The target is a bacterial very-short-patch-repair endonuclease: MPEYKELLSRARKLRHDMTKEERHLWYDFLRGYSPRFSRQKLVAPYILDFYCCAAGLAVELDGGQHYEDAGKAYDERRTAYLQQQGIQVLRFSNLDIIRNFDGVCRQLDIEVKKRLAEKSRQP

The starting design is a 69-residue minibinder: SNRELEELLIEIMSKMSEEELRALIREGAAEGEGFVFPKDQSEEEVERDVEKLVRMLADDIKAAREAAQ

The two are predicted to dock like this:
Amino acid sequence: MPEYKELLSRARKLRHDMTKEERHLWYDFLRGYSPRFSRQKLVAPYILDFYCCAAGLAVELDGGQHYEDAGKAYDERRTAYLQQQGIQVLRFSNLDIIRNFDGVCRQLDIEVKKRLAEKSRQP
Amino acid sequence: SNRELEELLIEIMSKMSEEELRALIREGAAEGEGFVFPKDQSEEEVERDVEKLVRMLADDIKAAREAAQ
């Protein structure tokens, strides 16, 4: 059995193991949003919390973790690769979800619409 | 966390041949789970994407080995 299929199984399990803030954002906003978002999208080797294909936009919730320099370098390579694939990454903290959910949803809608307009104007 | 799975993916993919990576890129594009790539993407564009992926995997593996020293 290819190890790739084992990783697909693990990714499917992550869809069922969302944090409270991820569940809030998904069930209370993104699940019904148009254009469609998907959860735990594999853009190998990276796994995106939420992804809108039409907008080329990934949305990720950050727990406010303190990263060492190695973690920053990892995140920089990750973001650069996703940008090469036409994917912009938008990050919110868990506190943003807790303290200002309506503001998060409004900013998300603005960024999606901006990306859709940008992609329709590009040759 | 996704970081742990991503690191495992990087390790596994670093062992794959270019042909396997090319197939992975095309399969991901065709899955219909949110990837939309131009369907007329040339083989040269695919080859460049494979090369970029291989370089990125090599950088990630090098960084992981240096951390383990």

The site centers on target Pro45, Tyr46 and Ile47. One target helix flanks it with Tyr4, Leu7 and Arg10, and another with Tyr74, Arg77, Arg78 and Tyr81. Below, residues belong to the binder unless marked as the target's.

All structures and binding effects described here are computed, not measured. Each trial modifies the current lead, initially the starting design, and its replacements carry forward only if they are predicted to help.

Trial 1. What does L24Q/K52T do in helices 2 and 3?

Prediction: The pair is predicted to be harmless but no improvement, so the starting design stays. Gln24 rests against target Tyr4 as leucine did, and Thr52 meets target Gln84, which lysine only grazed. Added contacts from Met16 and Met56 bring no net benefit.

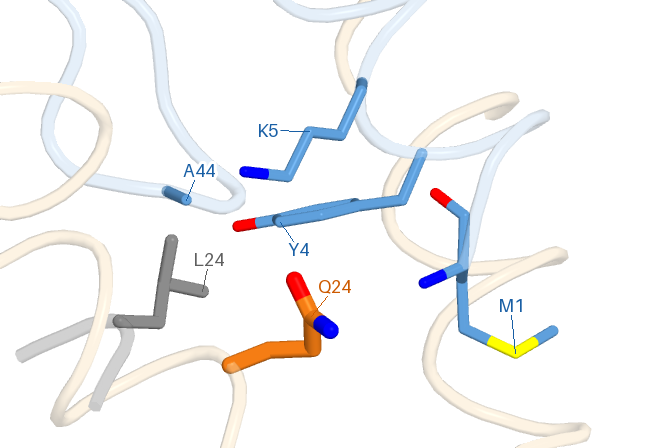
L24Q is shown near target Tyr4 and Lys5, with the old side chain gray, the new one orange and target residues blue. Dashes in these pictures mark polar contacts in a single prediction; a bond that most other predictions lack is treated as absent in the text.

Trial 2. What happens when L9M/M13L swaps two hydrophobic side chains in helix 1?

Prediction: The swap is expected to be harmless, with no gain to keep. Met9 retains target Leu7 and Pro45 while trading target Ile47 for Leu42. Leu13 holds target Pro45 but loses target Ala44. This nonpolar patch seems to accept either arrangement.

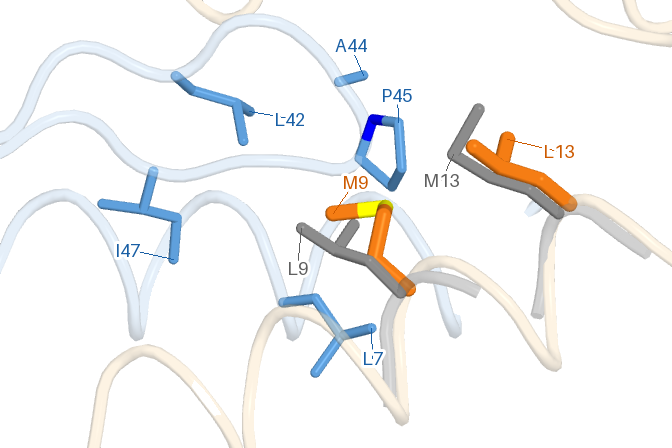
L9M/M13L appears with target Leu7, Leu42, Pro45 and Ile47.

Trial 3. How does N2T/E6V, near the N-terminus, fare?

Prediction: It is predicted to be very harmful, and the binder cannot be placed reliably. Asn2 and Glu6 both hydrogen-bonded to the backbone of target Ile47. Asn2 also bonded to target Asp49, while Glu6 bonded to target Tyr74 and formed a salt bridge with target Arg78. Shorter, branched side chains probably cannot sustain this network.

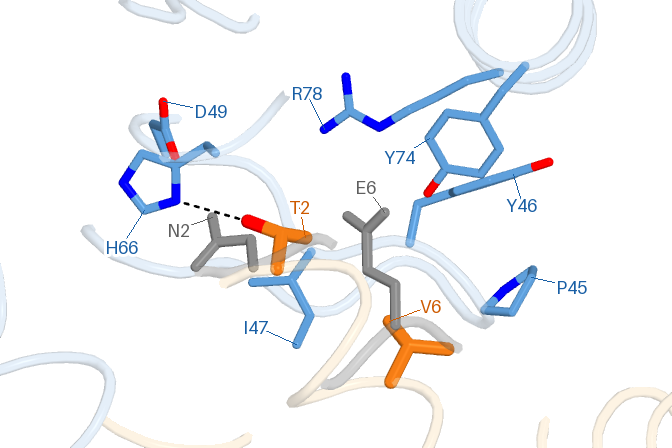
N2T/E6V is drawn with target Ile47, Asp49, Tyr74 and Arg78.

Trial 4. What follows from M56Y/D60K in helix 3?

Prediction: The modelled effect is harmful, with no dependable binding geometry. Met56 lay against target Tyr81, and Asp60 hydrogen-bonded to target Tyr46 and paired with target Arg77. Lysine may repel that arginine, though this trial cannot separate the replacements.

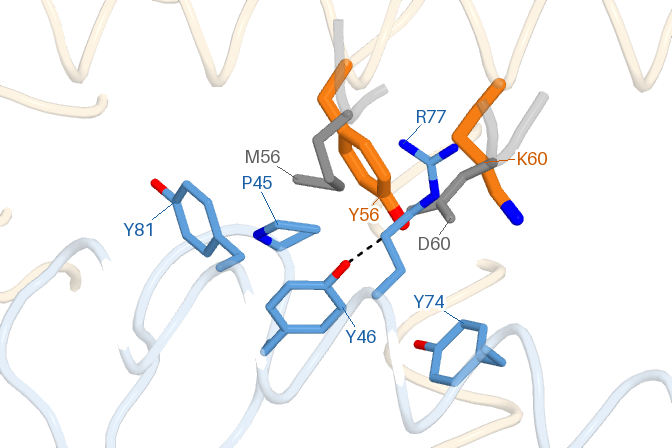
M56Y/D60K is shown with target Tyr46, Arg77 and Tyr81.

Trial 5. How does helix 1 respond to E6L/I10F?

Prediction: These replacements are predicted to be very harmful, leaving the binder's placement uncertain. Leucine cannot make the polar bonds of Glu6, and phenylalanine may crowd the space Ile10 occupied against target Pro45 and Tyr74. Either could be responsible.

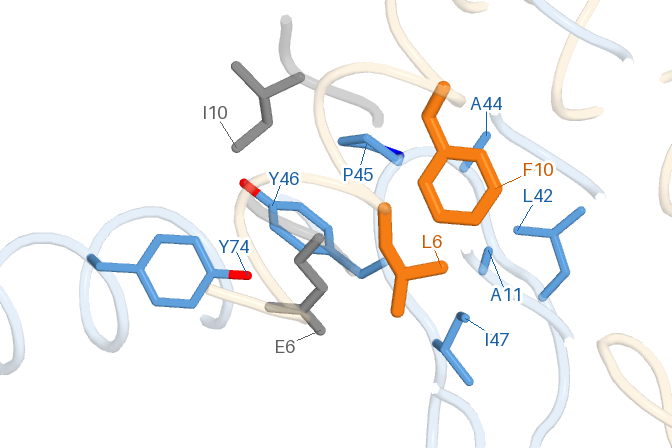
E6L/I10F appears beside target Pro45, Tyr46, Ile47 and Tyr74.

Trial 6. What does D60K do alone?

Prediction: By itself it is predicted to be very harmful, and no trustworthy complex emerges. Turning the salt bridge to target Arg77 into a meeting of positive charges is a plausible cause. The milder loss in trial 4 suggests that Tyr56 partly compensated there.

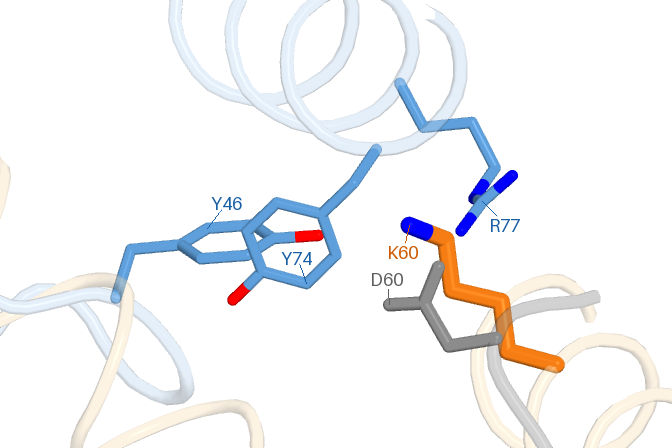
D60K is overlaid on the earlier design's pose, with target Tyr46, Tyr74 and Arg77.

Trial 7. What comes of L5V/I12E in helix 1?

Prediction: The pair is predicted to be helpful, and this variant becomes the current lead. Ile12 touched target Glu3 and Leu7, whereas Glu12 forms a salt bridge with target Arg10. Val5 leaves that arginine for target Ala11, keeping target Leu14 and Ile47. The binder shifts, and Arg3 pairs with target Asp75. Better charge matching may explain the gain, but neither replacement is tested alone.

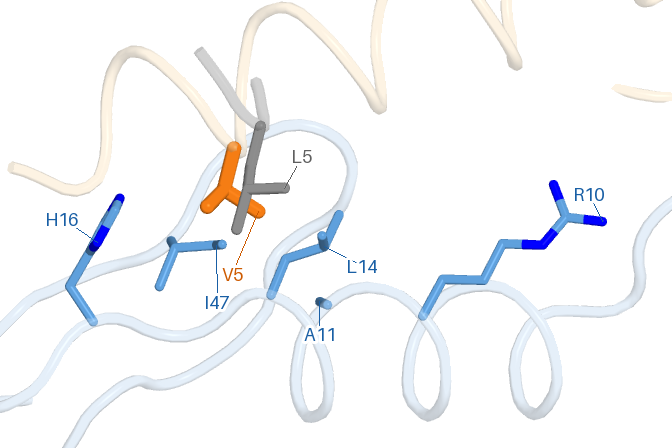
L5V is drawn among target Arg10, Ala11, Leu14 and Ile47.

Trial 8. How does N2R fare in the N-terminal loop?

Prediction: Arginine here is predicted to be harmful. It forms salt bridges with target Asp49 and Glu60, but gives up the hydrogen bond to the backbone of target Ile47 and approaches positively charged target Arg78. Those costs apparently outweigh the new ion pairs.

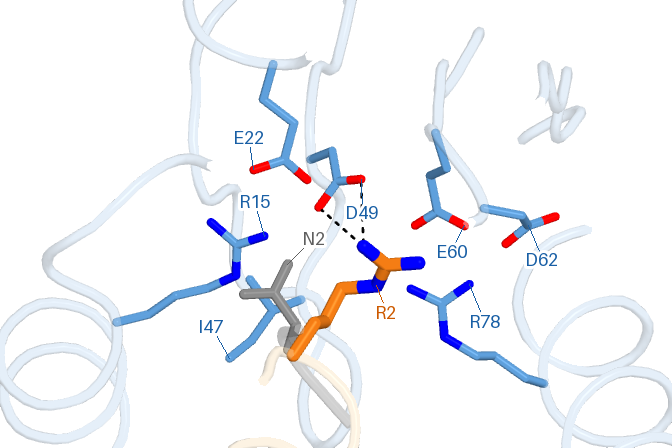
N2R is shown with target Ile47, Asp49, Glu60 and Arg78.

Trial 9. What is the effect of M13R/F35L, in helix 1 and a loop?

Prediction: The computed effect is very harmful. Arg13 keeps target Pro45 but exchanges target Leu7 and Ala44 for Tyr4. Leu35 retains a backbone hydrogen bond to target Gln85 without phenylalanine's packing, and Glu12 loses its salt bridge. Putting a charge on a nonpolar patch may be part of the cost.

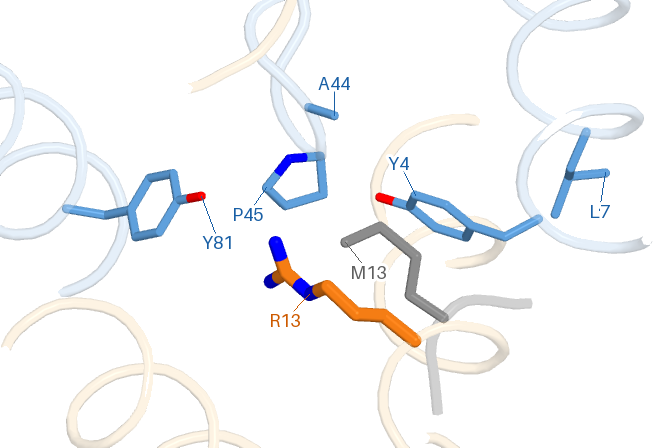
M13R appears with target Tyr4, Leu7, Ala44 and Pro45.

Trial 10. What does V5L/M13L do in helix 1?

Prediction: Together they are predicted to be helpful, and both enter the current lead. The restored Leu5 adds target Arg10 to valine's partners, while Leu13 sits against target Tyr4 and Pro45. As the binder shifts, Asn2 bonds to target Gln40, Leu8 meets target Leu7 and Leu9 reaches target Tyr4. Leu13 has the same partners as Arg13 had, so its nonpolar character may matter, although the credit belongs to the pair.

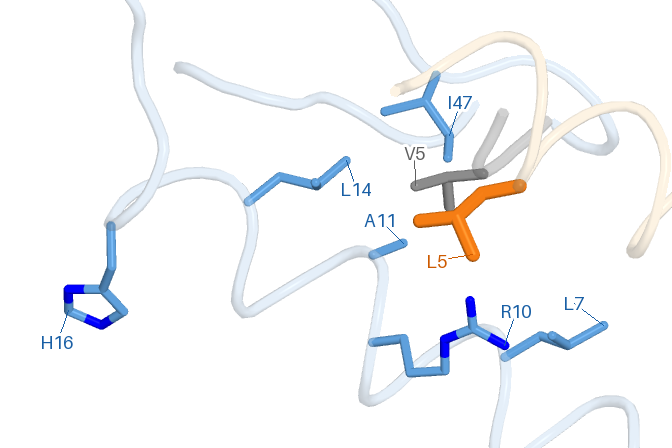
V5L is shown among target Arg10, Ala11, Leu14 and Ile47.

Trial 11. What happens when N2F/L24Y introduces aromatic rings?

Prediction: This is expected to be very harmful. Phe2 touches target Gln40 and Ile47 but makes none of asparagine's hydrogen bonds, and Glu6 and Leu9 lose packing against target Ile47. Tyr24 adds a hydrogen bond to target Tyr4, which seemingly cannot offset the disruption at the center.

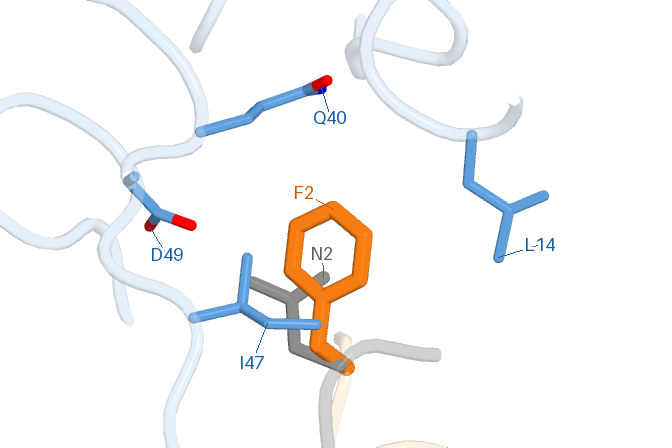
N2F is drawn with target Gln40, Ile47 and Asp49.

Trial 12. How does D60H fare in helix 3?

Prediction: Histidine is predicted to be helpful and joins the current lead. By this stage, Asp60 has no salt bridge to target Arg77. His60 preserves the hydrogen bond to target Tyr46 and the packing with target Tyr46 and Tyr81, and also lies against the arginine. A mostly neutral, polar ring may fit here without the repulsion suspected for lysine.

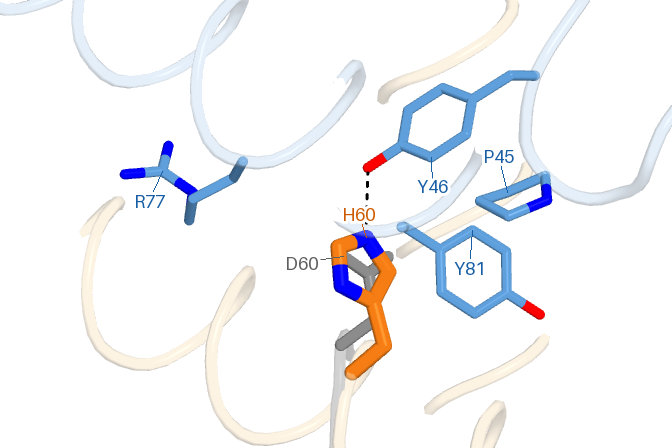
D60H appears beside target Tyr46, Arg77 and Tyr81.

Trial 13. What does L24V/A29I do in helix 2?

Prediction: The modelled result is harmless but no better, so neither replacement is kept. Val24 maintains contact with target Tyr4 and adds target Met1, while position 29 has no lasting target contact before or after. Leu9 and Glu12 each lose some packing.

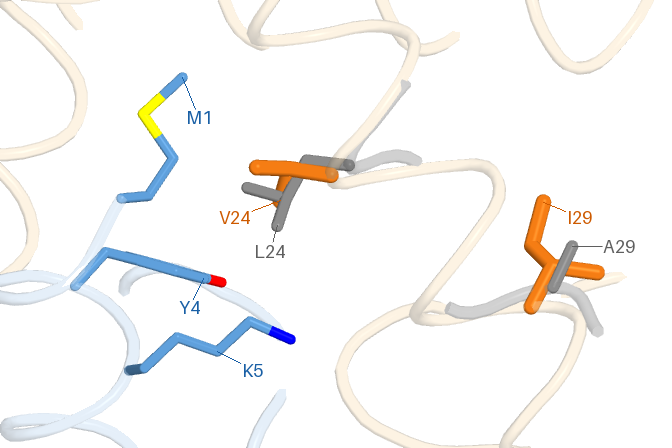
L24V/A29I is shown with target Met1, Tyr4 and Lys5.

Trial 14. What comes of S1Y/L24I, at the N-terminus and in helix 2?

Prediction: The combination is predicted to be very harmful. Unlike serine, Tyr1 engages target Glu60, Tyr74 and Arg78 and hydrogen-bonds with target Gln65 and Asp75. Yet Asn2 loses its hold on target Gln40 and Ile47. Since Ile24 still touches target Tyr4, displacement of Asn2 is the likelier explanation.

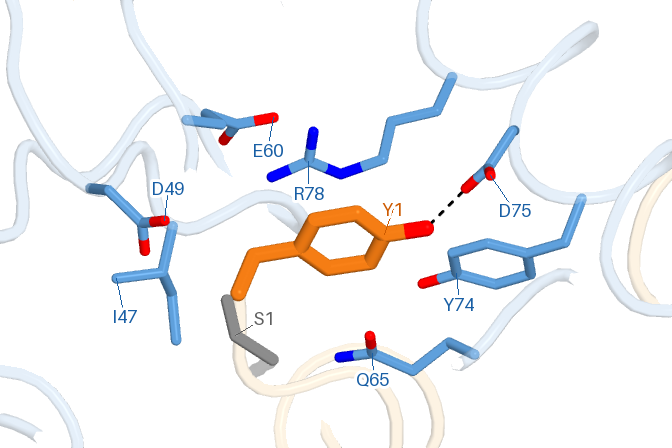
S1Y is drawn among target Glu60, Gln65, Tyr74, Asp75 and Arg78.

Trial 15. How does helix 1 take E7Q/L9S?

Prediction: A very harmful effect is predicted, with no reliable docked arrangement. Glu7 only brushed target Tyr74, whereas Leu9 nestled among target Tyr4, Leu7, Pro45 and Ile47. Small, polar serine probably leaves that hydrophobic space unfilled.

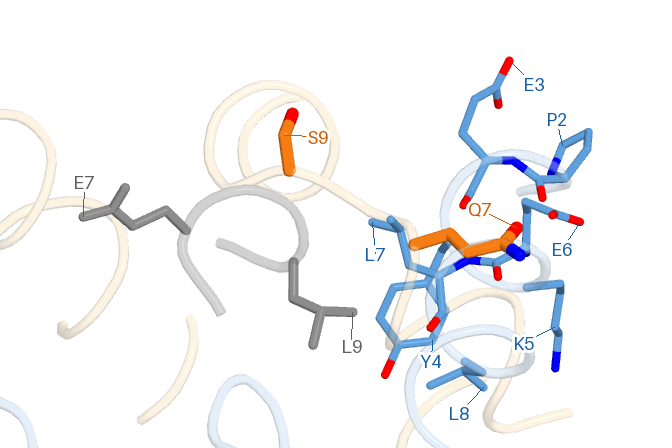
E7Q/L9S is overlaid on the earlier design's pose, with target Tyr4, Leu7 and Leu8.

Trial 16. What follows from L5P/L53F in helices 1 and 3?

Prediction: The pair is predicted to be very harmful. Leu5 spanned target Leu7, Arg10, Ala11, Leu14 and Ile47, but Pro5 holds none of them. Phe53 finds no steady partner at an already marginal position. The binder shifts and Asn2, Leu8 and Leu9 lose contacts, perhaps because proline both removes bulk and distorts the helix.

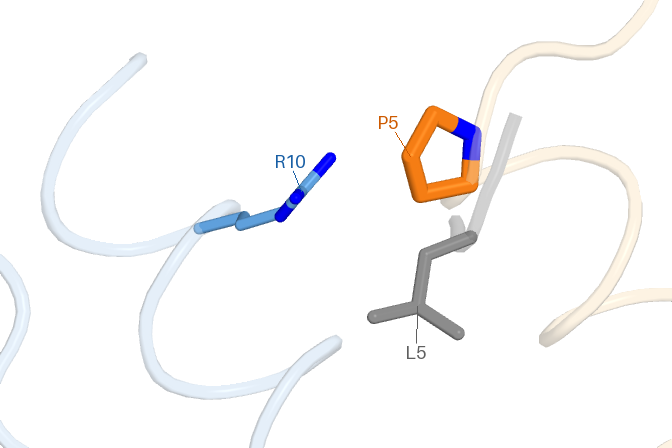
L5P is shown with target Arg10, the old binder superimposed on the new pose.

Trial 17. What is the effect of L9A/E12I in helix 1?

Prediction: It is computed to be very harmful, and the binding geometry is unresolved. Ile12 restores the starting residue in place of a glutamate lying against target Glu3, Tyr4 and Leu7. Ala9 removes most of a central hydrophobic side chain, a likely cost that echoes trial 15, though neither trial isolates it.

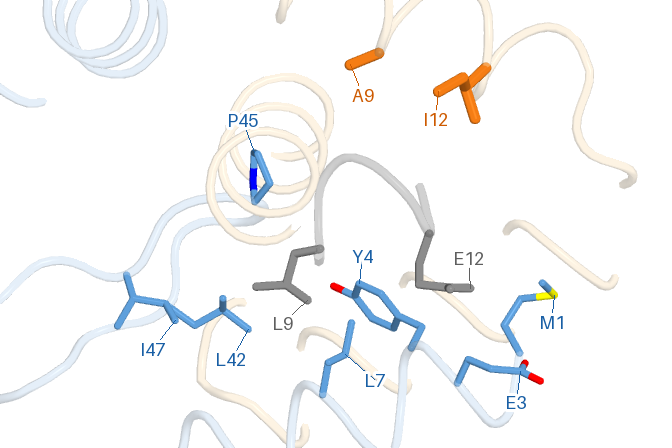
L9A/E12I is overlaid on the earlier design's pose, with target Glu3, Tyr4, Leu7 and Pro45.

Trial 18. How does R3V/E6M fare at the start of helix 1?

Prediction: Very harmful is the predicted outcome, with no convincing placement of the binder. Arg3 lay against target Tyr74 and paired with target Asp75, while Glu6 paired with target Arg78. Nonpolar replacements can supply neither these salt bridges nor glutamate's hydrogen bonds, which probably explains the loss.

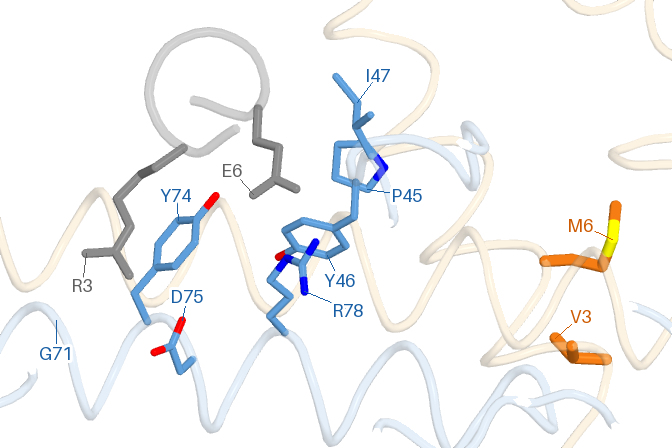
R3V/E6M is overlaid on the earlier design's pose, with target Ile47, Tyr74, Asp75 and Arg78.

Trial 19. What does E6Y/L24K do in helices 1 and 2?

Prediction: These replacements are predicted to be very harmful. Tyr6 touches target Pro45, Tyr46 and Tyr74 without glutamate's polar bonds, and Asn2, Leu9 and Leu13 lose central contacts. Lys24 stays against target Tyr4, so suspicion falls mainly on position 6.

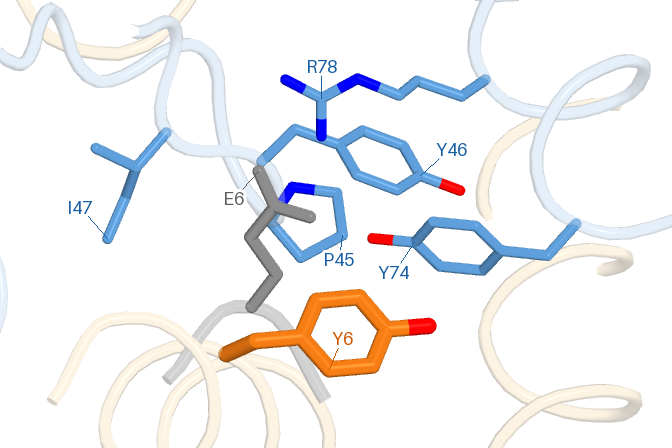
E6Y appears with target Pro45, Tyr46, Tyr74 and Arg78.

The best design overall comes from trial 12, carries I12E/M13L/D60H and is predicted to be far better than the start: SNRELEELLIEELSKMSEEELRALIREGAAEGEGFVFPKDQSEEEVERDVEKLVRMLADHIKAAREAAQ

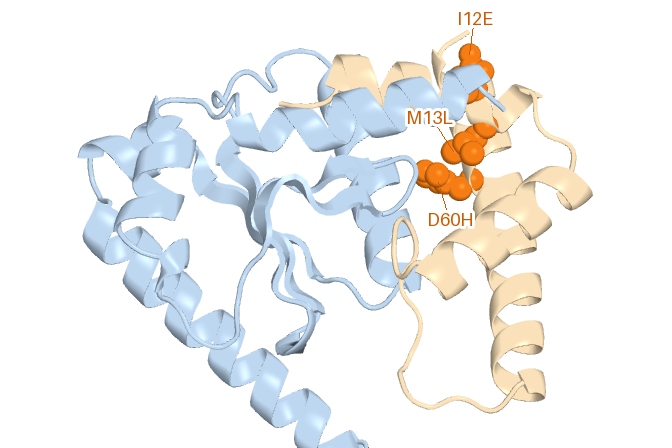
The final complex shows the target in pale blue and the binder in pale orange, with side chains that differ from the start as orange spheres.

The predictions favor a binder with a precise polar anchor. Asn2 and Glu6 hydrogen-bond to the backbone of target Ile47, Glu6 also engages target Tyr74 and Arg78, and Arg3 pairs with target Asp75. Beside this anchor, they favor leucine-sized hydrophobic side chains at positions 5, 9 and 13, covering target Tyr4, Leu7, Pro45 and Ile47, with Val5, Met9 or Met13 accepted in some combinations. Histidine suits position 60, among target Tyr46, Arg77 and Tyr81. Glu12 belongs to the favored design, but its salt bridge to target Arg10 does not persist and it ends up near negatively charged target Glu3, so the final contacts leave its contribution unclear. Position 24 appears more permissive, accepting glutamine or valine.

The predictions argue against lysine at 60 and arginine at 2. From paired replacements, and so with less certain blame, they also disfavor removing Glu6, aromatic bulk at 1 or 2, proline at 5, small side chains at 9 and arginine at 13. New contacts are unlikely to pay when they cost the hydrogen bonds to the backbone of target Ile47.